# Nanobody design against an Alba-like domain

The target is the DNA/RNA-binding protein Alba-like domain-containing protein of Ichthyophthirius multifiliis.

Target sequence: MSEQQQNQRQQHNSSTINVSRTTTSRTIQTRIKGALNHHEKVTVSGIGSAVENVVQSVAELQQKKLVVIAKTTTNLANQQSQRQSHQLLVELTRGEEFKLGGNQQQEQN

Starting nanobody, numbered sequentially like the target: QVQLQESGGGLVQAGGSLRLSCAASGNSFIIFGMGWYRQAPGKEREFVAAILLGAPPEYADSVKGRFTISRDNAKNTVYLQMNSLKPEDTAVYYCASLFSDYWGQGTQVTVSS

Here is the predicted structure of the unmutated complex.
């Protein structure tokens, strides 16, 4: 029982958001902020044409100091101008302006 | 519109140094991941160096230890410091986004022996 609960808590310490080519920057940002209320690390993953939307979303949140980029992984550095099957993973933590609970919509009275 | 402008190329003797700059305008997220590429006459364009927020810089084997990529986020600019230049480094050098099809027009580097 405690091992299963500890495994569930470790799964809640990180989260992955997979972005499709149709996912808007606004939606990506909303999902990142929501996930960071529940997880210490959030990984955003984009493939192909979704990669640019991931970059834009993360950069906008970083400019607002809502996230910190902890790690970035990509297969693009050694490939000239080839973006098919390009992958980007960005690991994010909360930035200094992020407020825990401030994004919750289910505040109890 | 996004623009990438390279500068700093020129003629230098072997063993010398040059510093290339790539200024980005129009979109601040472009600096998130930038790379330098080069193309010598009659050859295919090849990777030189890349810088990506949240990752260590990467280099082609042929330039490791001689070239250093860096960025100044406040100026939206990426640099390539090229030391111990060899005639084999002669090429047009391009900066480019890693995640978009934005390229500079290139700057010529010529290393004479």
């Amino acid at each position: 029982m405690s091992e299963q609960q500890q495994n569930q808590r470790q799964q809640h310490n990180s989260s992955t958001i997979n972005v499709s080519r149709t996912t808007t920057s606004r939606t990506i940002q909303t999902r990142i902020k929501g996930a960071l209320n529940h997880h210490e690390k959030v990984t955003v993953s984009g493939i192909g044409s979704a990669v640019e939307n991931v970059v834009q979303s993360v950069a906008e949140l970083q400019q607002k100091k809502l996230v910190v980029i902890a790690k970035t992984t990509t297969n693009l550095a050694n490939q000239q101008s080839q973006r098919q099957s390009h992958q980007l993973l960005v690991e994010l933590t909360r930035g200094e302006e992020f407020k825990l609970g401030g994004n919750q919509q289910q505040e109890q009275n | 519109q996004v623009q990438l402008q390279e500068s700093g190329g020129g003629l230098v003797q072997a063993g010398g140094s040059l510093r290339l700059s790539c200024a980005a305008s129009g979109n601040s997220f472009i600096i998130f991941g930038m790379g330098w590429y080069r193309q010598a006459p009659g050859k295919e364009r090849e990777f030189v160096a890349a810088i990506l927020l949240g990752a260590p810089p990467e280099y082609a084997d042929s330039v490791k230890g001689r070239f250093t990529i860096s960025r100044d986020n406040a100026k939206n600019t990426v640099y390539l410091q090229m030391n111990s230049l060899k005639p084999e480094d002669t090429a047009v050098y391009y900066c480019a986004s890693l995640f978009s099809d934005y390229w500079g027009q290139g700057t010529q580097v010529t290393v004479s022996s």

All structures and binding outcomes here are computed predictions, and none has been measured.

## Trial 1

Where does S28D/G54L stand relative to the incumbent, the best design so far? Prediction: behind it.

The binder's Ser28 only brushes target Gln63, while Gly54 in CDR2 makes a backbone hydrogen bond with Thr72 on a target strand. The variant has no reliable pose. Leucine may crowd that backbone pairing, though the aspartate could also be responsible.

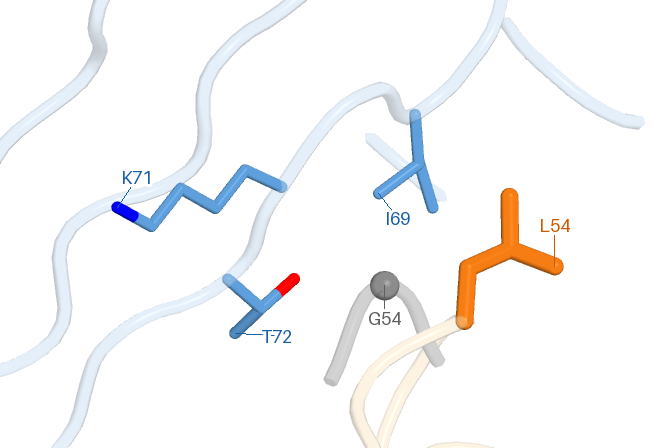
G54L laid onto the earlier pose near target Ile69, Lys71 and Thr72, with the old side chain gray, the new orange and target residues blue. These views use one predicted model apiece and draw its polar contacts as dashes; the text follows the consensus of the predictions, so the two can differ.

## Trial 2

Does D101P favour or disfavour binding? Prediction: it does neither.

Neither aspartate nor proline holds a steady contact from this CDR3 position. The pose shifts, with gains and losses that may cancel: binder Ser97 gains a backbone hydrogen bond to target Arg83, for example, while binder Leu53 loses one to Thr72. The starting design stays.

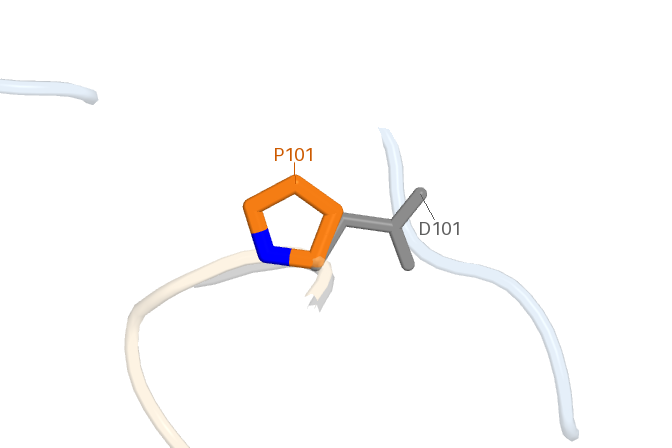
D101P, with the old binder laid onto the new pose and no target residue close enough to draw.

## Trial 3

Does L52I/F99I make the binder less effective? Prediction: no, far more effective.

Binder position 52, in CDR2, trades contact with target Thr72 and Thr74 for Thr74 and Leu76. In CDR3, Phe99 lies against the target's Val51, Val55, Leu76 and Leu88, whereas Ile99 meets Glu52 and Val55. The pose shifts, bringing binder Leu53 onto Leu88 and binder Ala55 onto Thr72. Compact, branched side chains may seat better on this largely nonpolar surface. Both replacements enter the incumbent.

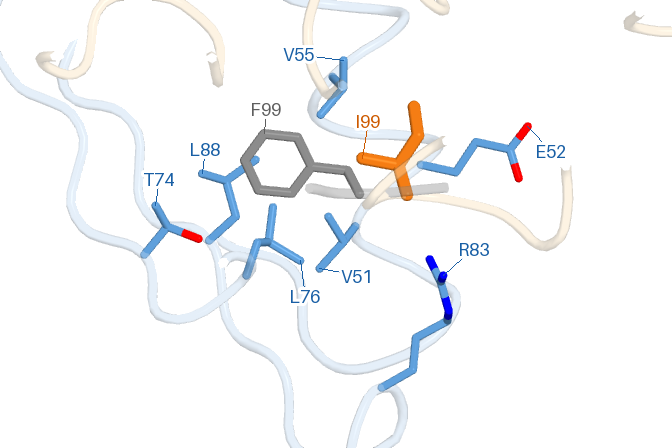
F99I among target residues including Val51, Glu52, Val55 and Leu76.

## Trial 4

Where does G54Q stand against the incumbent? Prediction: behind it.

The binder's Gly54 now only grazes target Ile69 and Thr72, and glutamine does little more with Gln62 and Ile69. The pose moves, and binder Ile52 replaces Leu53 against target Leu88. As with leucine earlier, a side chain here may disturb how the loop sits beside the strand.

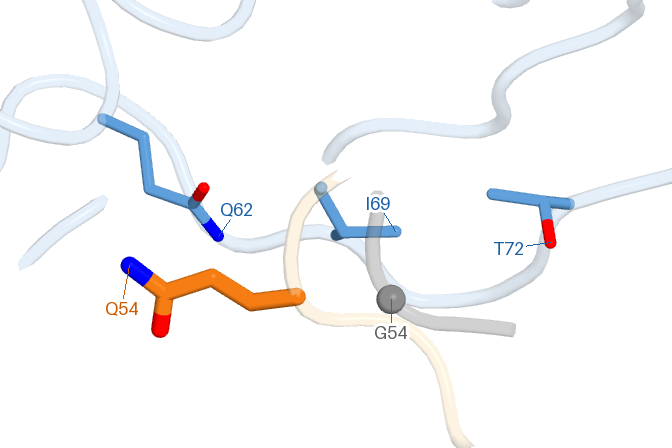
G54Q near target Gln62, Ile69 and Thr72.

## Trial 5

Does F29Y help or hinder binding? Prediction: it helps.

Phe29 in the binder's CDR1 rests on Gln56 of a target helix. Tyrosine keeps that contact, and also packs against and hydrogen-bonds to target Glu52. A ring bearing a hydrogen-bond donor seems well suited to this polar, acidic patch. Tyr29 is carried forward.

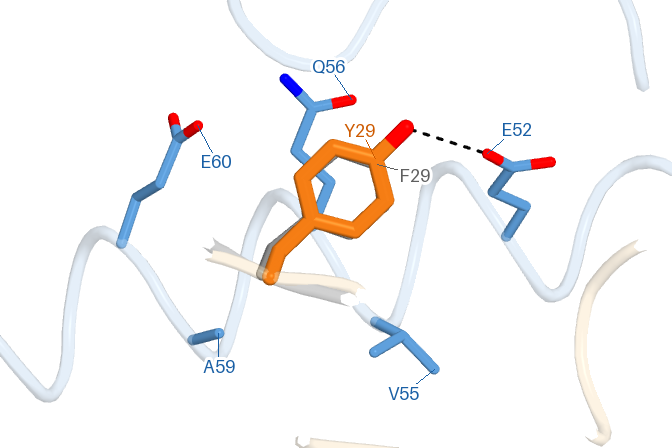
F29Y beside target residues including Glu52 and Gln56.

## Trial 6

Does I52S/L98R weaken the binder? Prediction: yes, greatly.

The binder's Ile52 covers target Thr74 and Leu76, and Leu98 in CDR3 lightly touches Leu76 and His86. No dependable pose emerges for the variant. Serine gives up nonpolar surface and arginine adds a long, charged side chain, so either could account for the loss.

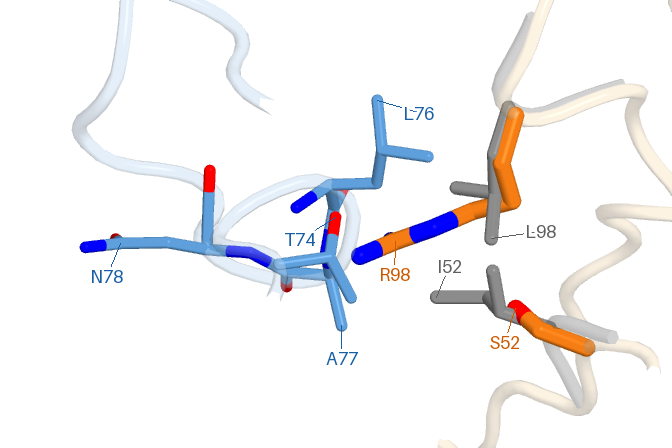
I52S/L98R laid onto the earlier pose near target Thr74, Leu76, Ala77 and Asn78.

## Trial 7

How does I52Y/D101E compare with the incumbent? Prediction: it falls far behind.

Again the model cannot place the binder with confidence. Its Asp101 has no steady partner, and glutamate preserves the charge. Suspicion therefore falls on tyrosine, perhaps too bulky for the space by target Thr74 and Leu76, although the pair does not isolate it.

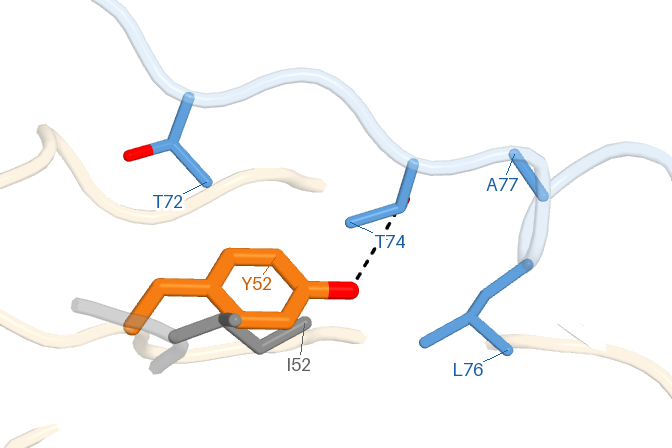
I52Y near target Thr72, Thr74, Leu76 and Ala77.

## Trial 8

Does I52L favour or disfavour binding? Prediction: it disfavours binding.

Leucine touches the same target residues as isoleucine, Thr74 and Leu76, while the binder's framework Phe47 loses contact with target Gln79. These contacts explain little, but isoleucine's branching close to the backbone may fit better. This isolated reversal suggests that Ile52 contributed to the gain in Trial 3.

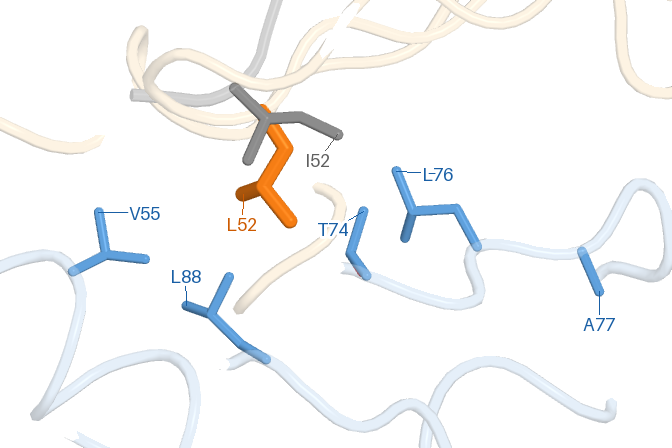
I52L among target residues including Thr74 and Leu76.

## Trial 9

Does Y29H/L53I leave the binder less effective? Prediction: no, more effective.

Binder His29 retains tyrosine's hydrogen bond to target Glu52 and its packing on Glu52 and Gln56. In CDR2, Ile53 keeps target Val58 and Ile69, exchanges Val55 and Leu88 for Ala59, and adds a backbone hydrogen bond to Thr72. Bridging helix and strand this way may help, but the credit cannot be divided. Both replacements are kept.

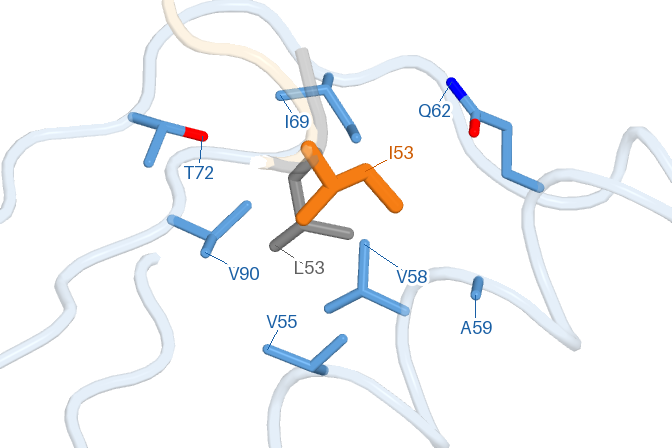
L53I among target residues including Val58, Ala59, Ile69 and Thr72.

## Trial 10

Where does A55Y/D101Q stand relative to the incumbent? Prediction: far behind.

In the updated incumbent, binder Asp101 forms a salt bridge with target Arg83, and binder Ala55 in CDR2 sits against Thr72. The variant's pose is uncertain. Glutamine lacks the charge for that bridge, and tyrosine may overfill the space beside the strand.

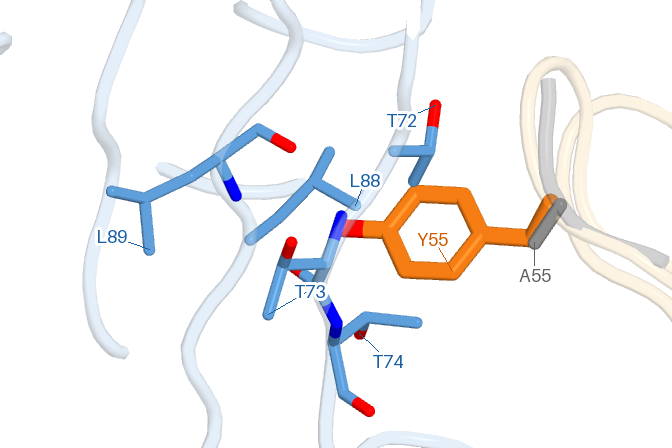
A55Y laid onto the earlier pose near target residues including Thr72, Thr73 and Thr74.

## Trial 11

Is F32M good or bad for binding? Prediction: very bad.

Phe32 in the binder's CDR1 lies on target Ala59, while methionine scarcely reaches Val55 and Ala59. Binder His29 loses its hydrogen bond to target Glu52, and binder Ile53 and Ile99 lose packing on Val58 and Glu52, respectively. The rigid ring may brace the surrounding loops.

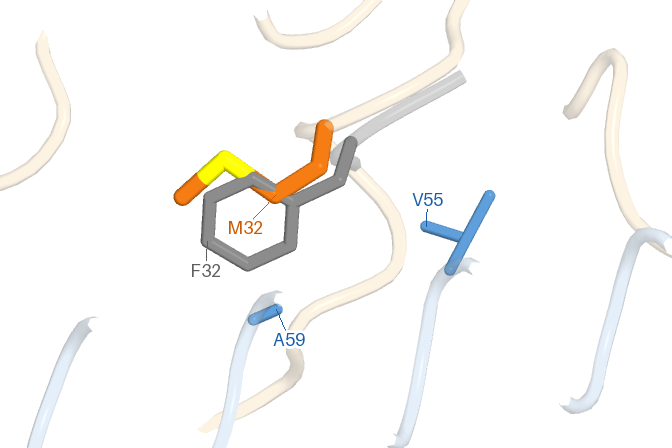
F32M beside target Val55 and Ala59.

## Trial 12

Does F32D/I99L make the binder less effective? Prediction: yes, much less.

The incumbent's Phe32 covers target Ala59, and its Ile99 meets Val51, Glu52 and Val55. No convincing pose survives the replacements. Putting a charge against a nonpolar helix surface is a plausible cause, and it leaves the effect of Leu99 unknown.

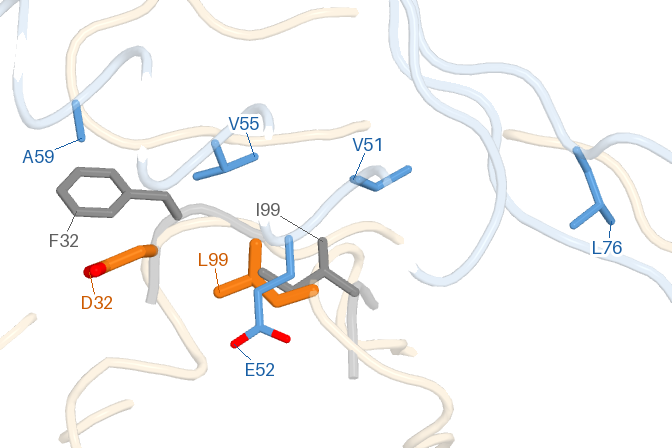
F32D/I99L near target residues including Val51, Glu52, Val55 and Ala59.

## Trial 13

Where does S100D place against the incumbent? Prediction: far behind.

Ser100 in the binder's CDR3 makes only glancing contact with target Glu52 and Arg83. Aspartate might in principle pair with the arginine, yet the variant finds no reliable pose. Repulsion from Glu52 may outweigh that attraction.

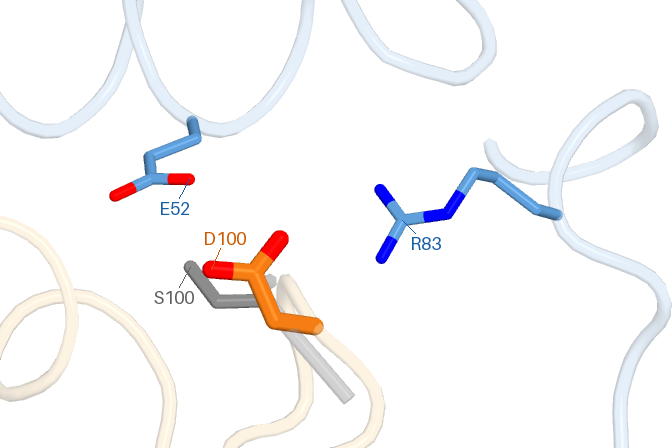
S100D laid onto the earlier pose near target Glu52 and Arg83.

## Trial 14

Does H29D favour or disfavour binding? Prediction: it strongly disfavours binding.

The binder's His29 hydrogen-bonds to target Glu52 and packs on Glu52 and Gln56. With aspartate, the binder's placement becomes uncertain. Unlike phenylalanine, tyrosine and histidine, it offers no ring, and its negative charge probably repels Glu52.

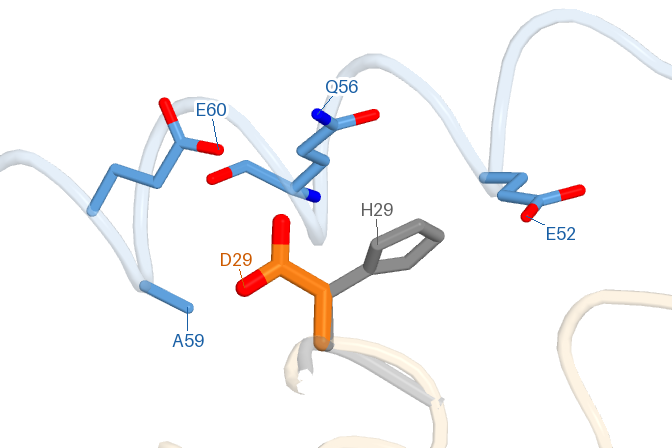
H29D laid onto the earlier pose near target Glu52, Gln56, Ala59 and Glu60.

## Trial 15

Does I53T/L98H weaken the binder? Prediction: yes, by a wide margin.

Binder Ile53 spans target Val58, Ala59 and Ile69, whereas binder Leu98 just skims Leu76 and His86. The variant yields no trustworthy pose. Threonine keeps isoleucine's branching but is smaller and more polar, which may suit that hydrophobic patch poorly. Histidine could share the blame.

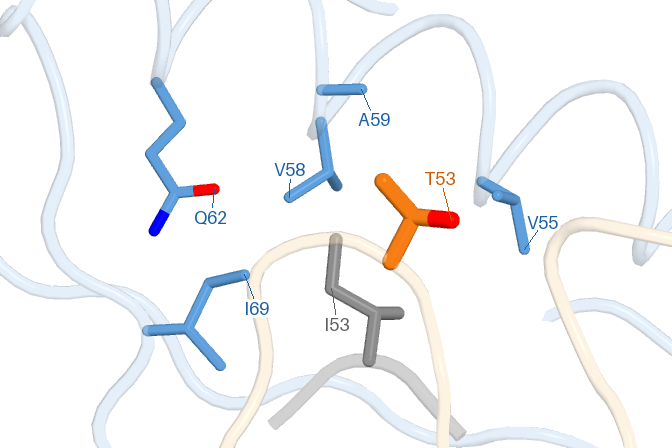
I53T near target residues including Val58, Ala59 and Ile69.

## Trial 16

How does I99S/S100Y stand relative to the incumbent? Prediction: far behind.

Binder Ser99 touches target Ser49 and hydrogen-bonds to Glu52, and binder Tyr100 packs against and hydrogen-bonds to His86. However, Ile99's contacts with target Val51 and Val55 are gone, and the shifted pose takes binder His29 off Glu52. The new polar bonds apparently cannot repay those losses.

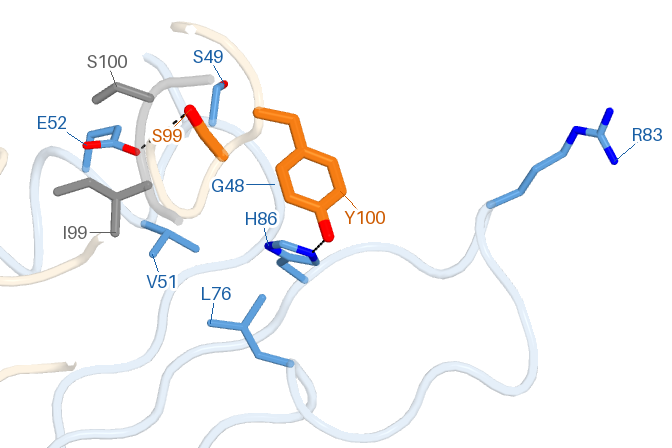
I99S/S100Y among target residues including Ser49, Glu52 and His86.

## Trial 17

Does F32M/L98S help or hinder binding? Prediction: it hinders binding greatly.

Binder position 32 moves from target Ala59 to Val55, and Ser98 settles against target Leu76, which leucine only brushed. Binder His29 loses its hold on Glu52, and binder Asp101 its salt bridge with Arg83. Since F32M alone is already costly, we learn only that serine does not rescue it.

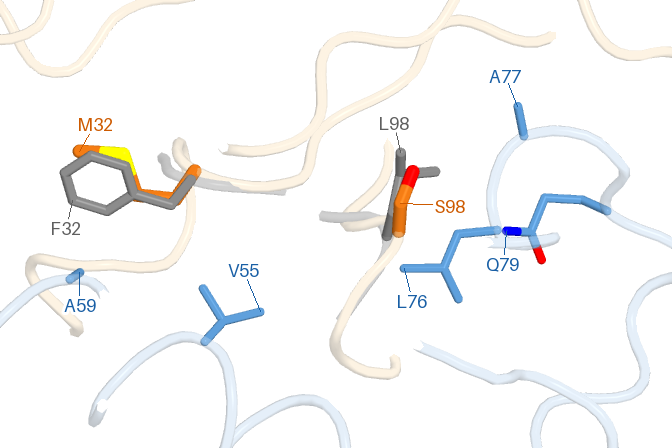
F32M/L98S near target residues including Val55, Ala59 and Leu76.

## Trial 18

Does F32L make the binder less effective? Prediction: yes, far less.

Leucine contacts target Val55 in place of Ala59, and the pose shifts. Binder His29 leaves target Glu52, and binder Ile53 leaves Val58. Together with methionine, this suggests that hydrophobicity is not enough here and that the ring's size and shape matter.

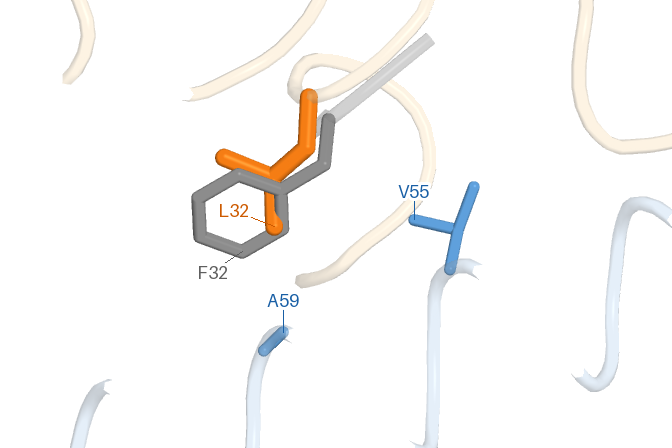
F32L beside target Val55 and Ala59.

## Trial 19

Where does A50M/A55I stand against the incumbent? Prediction: far behind.

In the binder's CDR2, Met50 presses on target Ala77, which alanine hardly reaches, and Ile55 keeps alanine's contact with target Thr72. Meanwhile, binder Phe47 loses Ala77 and binder Ile52 loses Thr74. The added bulk, at either position or both, may displace better-fitting neighbours.

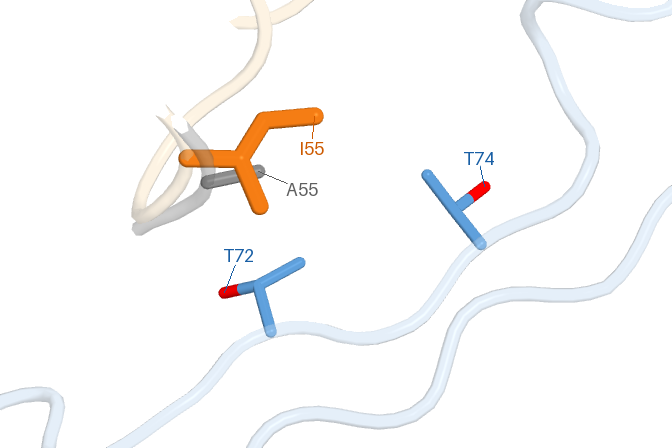
A55I beside target Thr72 and Thr74.

## The resulting design

The best design comes from Trial 9 and carries F29H/L52I/L53I/F99I. It is predicted to bind far better than the starting nanobody, with a confidently modelled interface.

Final sequence: QVQLQESGGGLVQAGGSLRLSCAASGNSHIIFGMGWYRQAPGKEREFVAAIIIGAPPEYADSVKGRFTISRDNAKNTVYLQMNSLKPEDTAVYYCASLISDYWGQGTQVTVSS

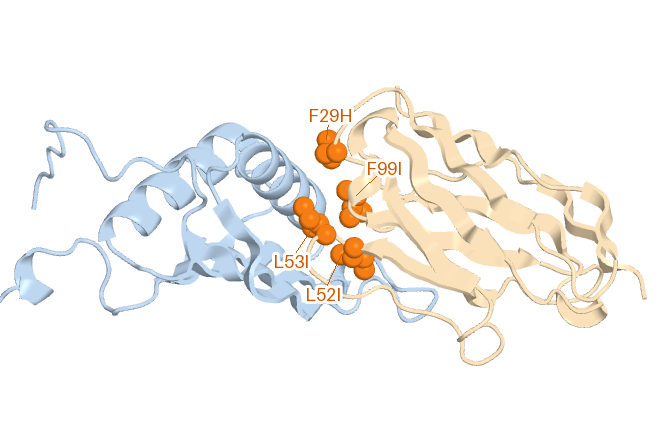
The final complex, with the target pale blue, the binder pale orange and side chains that differ from the start as orange spheres.

## What this target wants from a binder

Along the target's helix, the predictions favour a hydrogen-bond-donating ring at binder position 29, histidine or tyrosine, facing Glu52 and Gln56. They also favour phenylalanine at binder position 32, over Ala59.

Three binder isoleucines supply much of the nonpolar packing: Ile52 on target Thr74 and Leu76, Ile53 on Val58, Ala59 and Ile69, and Ile99 on Val51, Glu52 and Val55. Only Ile52 is supported by a single replacement. Small residues seem best at binder positions 54 and 55, where the backbones of Ile53 and Gly54 bond to target Thr72. At the edges, binder Phe47 covers target Ala77, and binder Asp101 pairs with Arg83, although position 101 tolerates proline before that bridge appears.

The predictions argue against acidic residues at binder positions 29 and 100, near target Glu52, and against giving up the Phe32 ring. With less certainty, because the evidence is mostly from paired replacements, they also discourage bulk at binder positions 50, 54 and 55 and polar substitutes for the three isoleucines.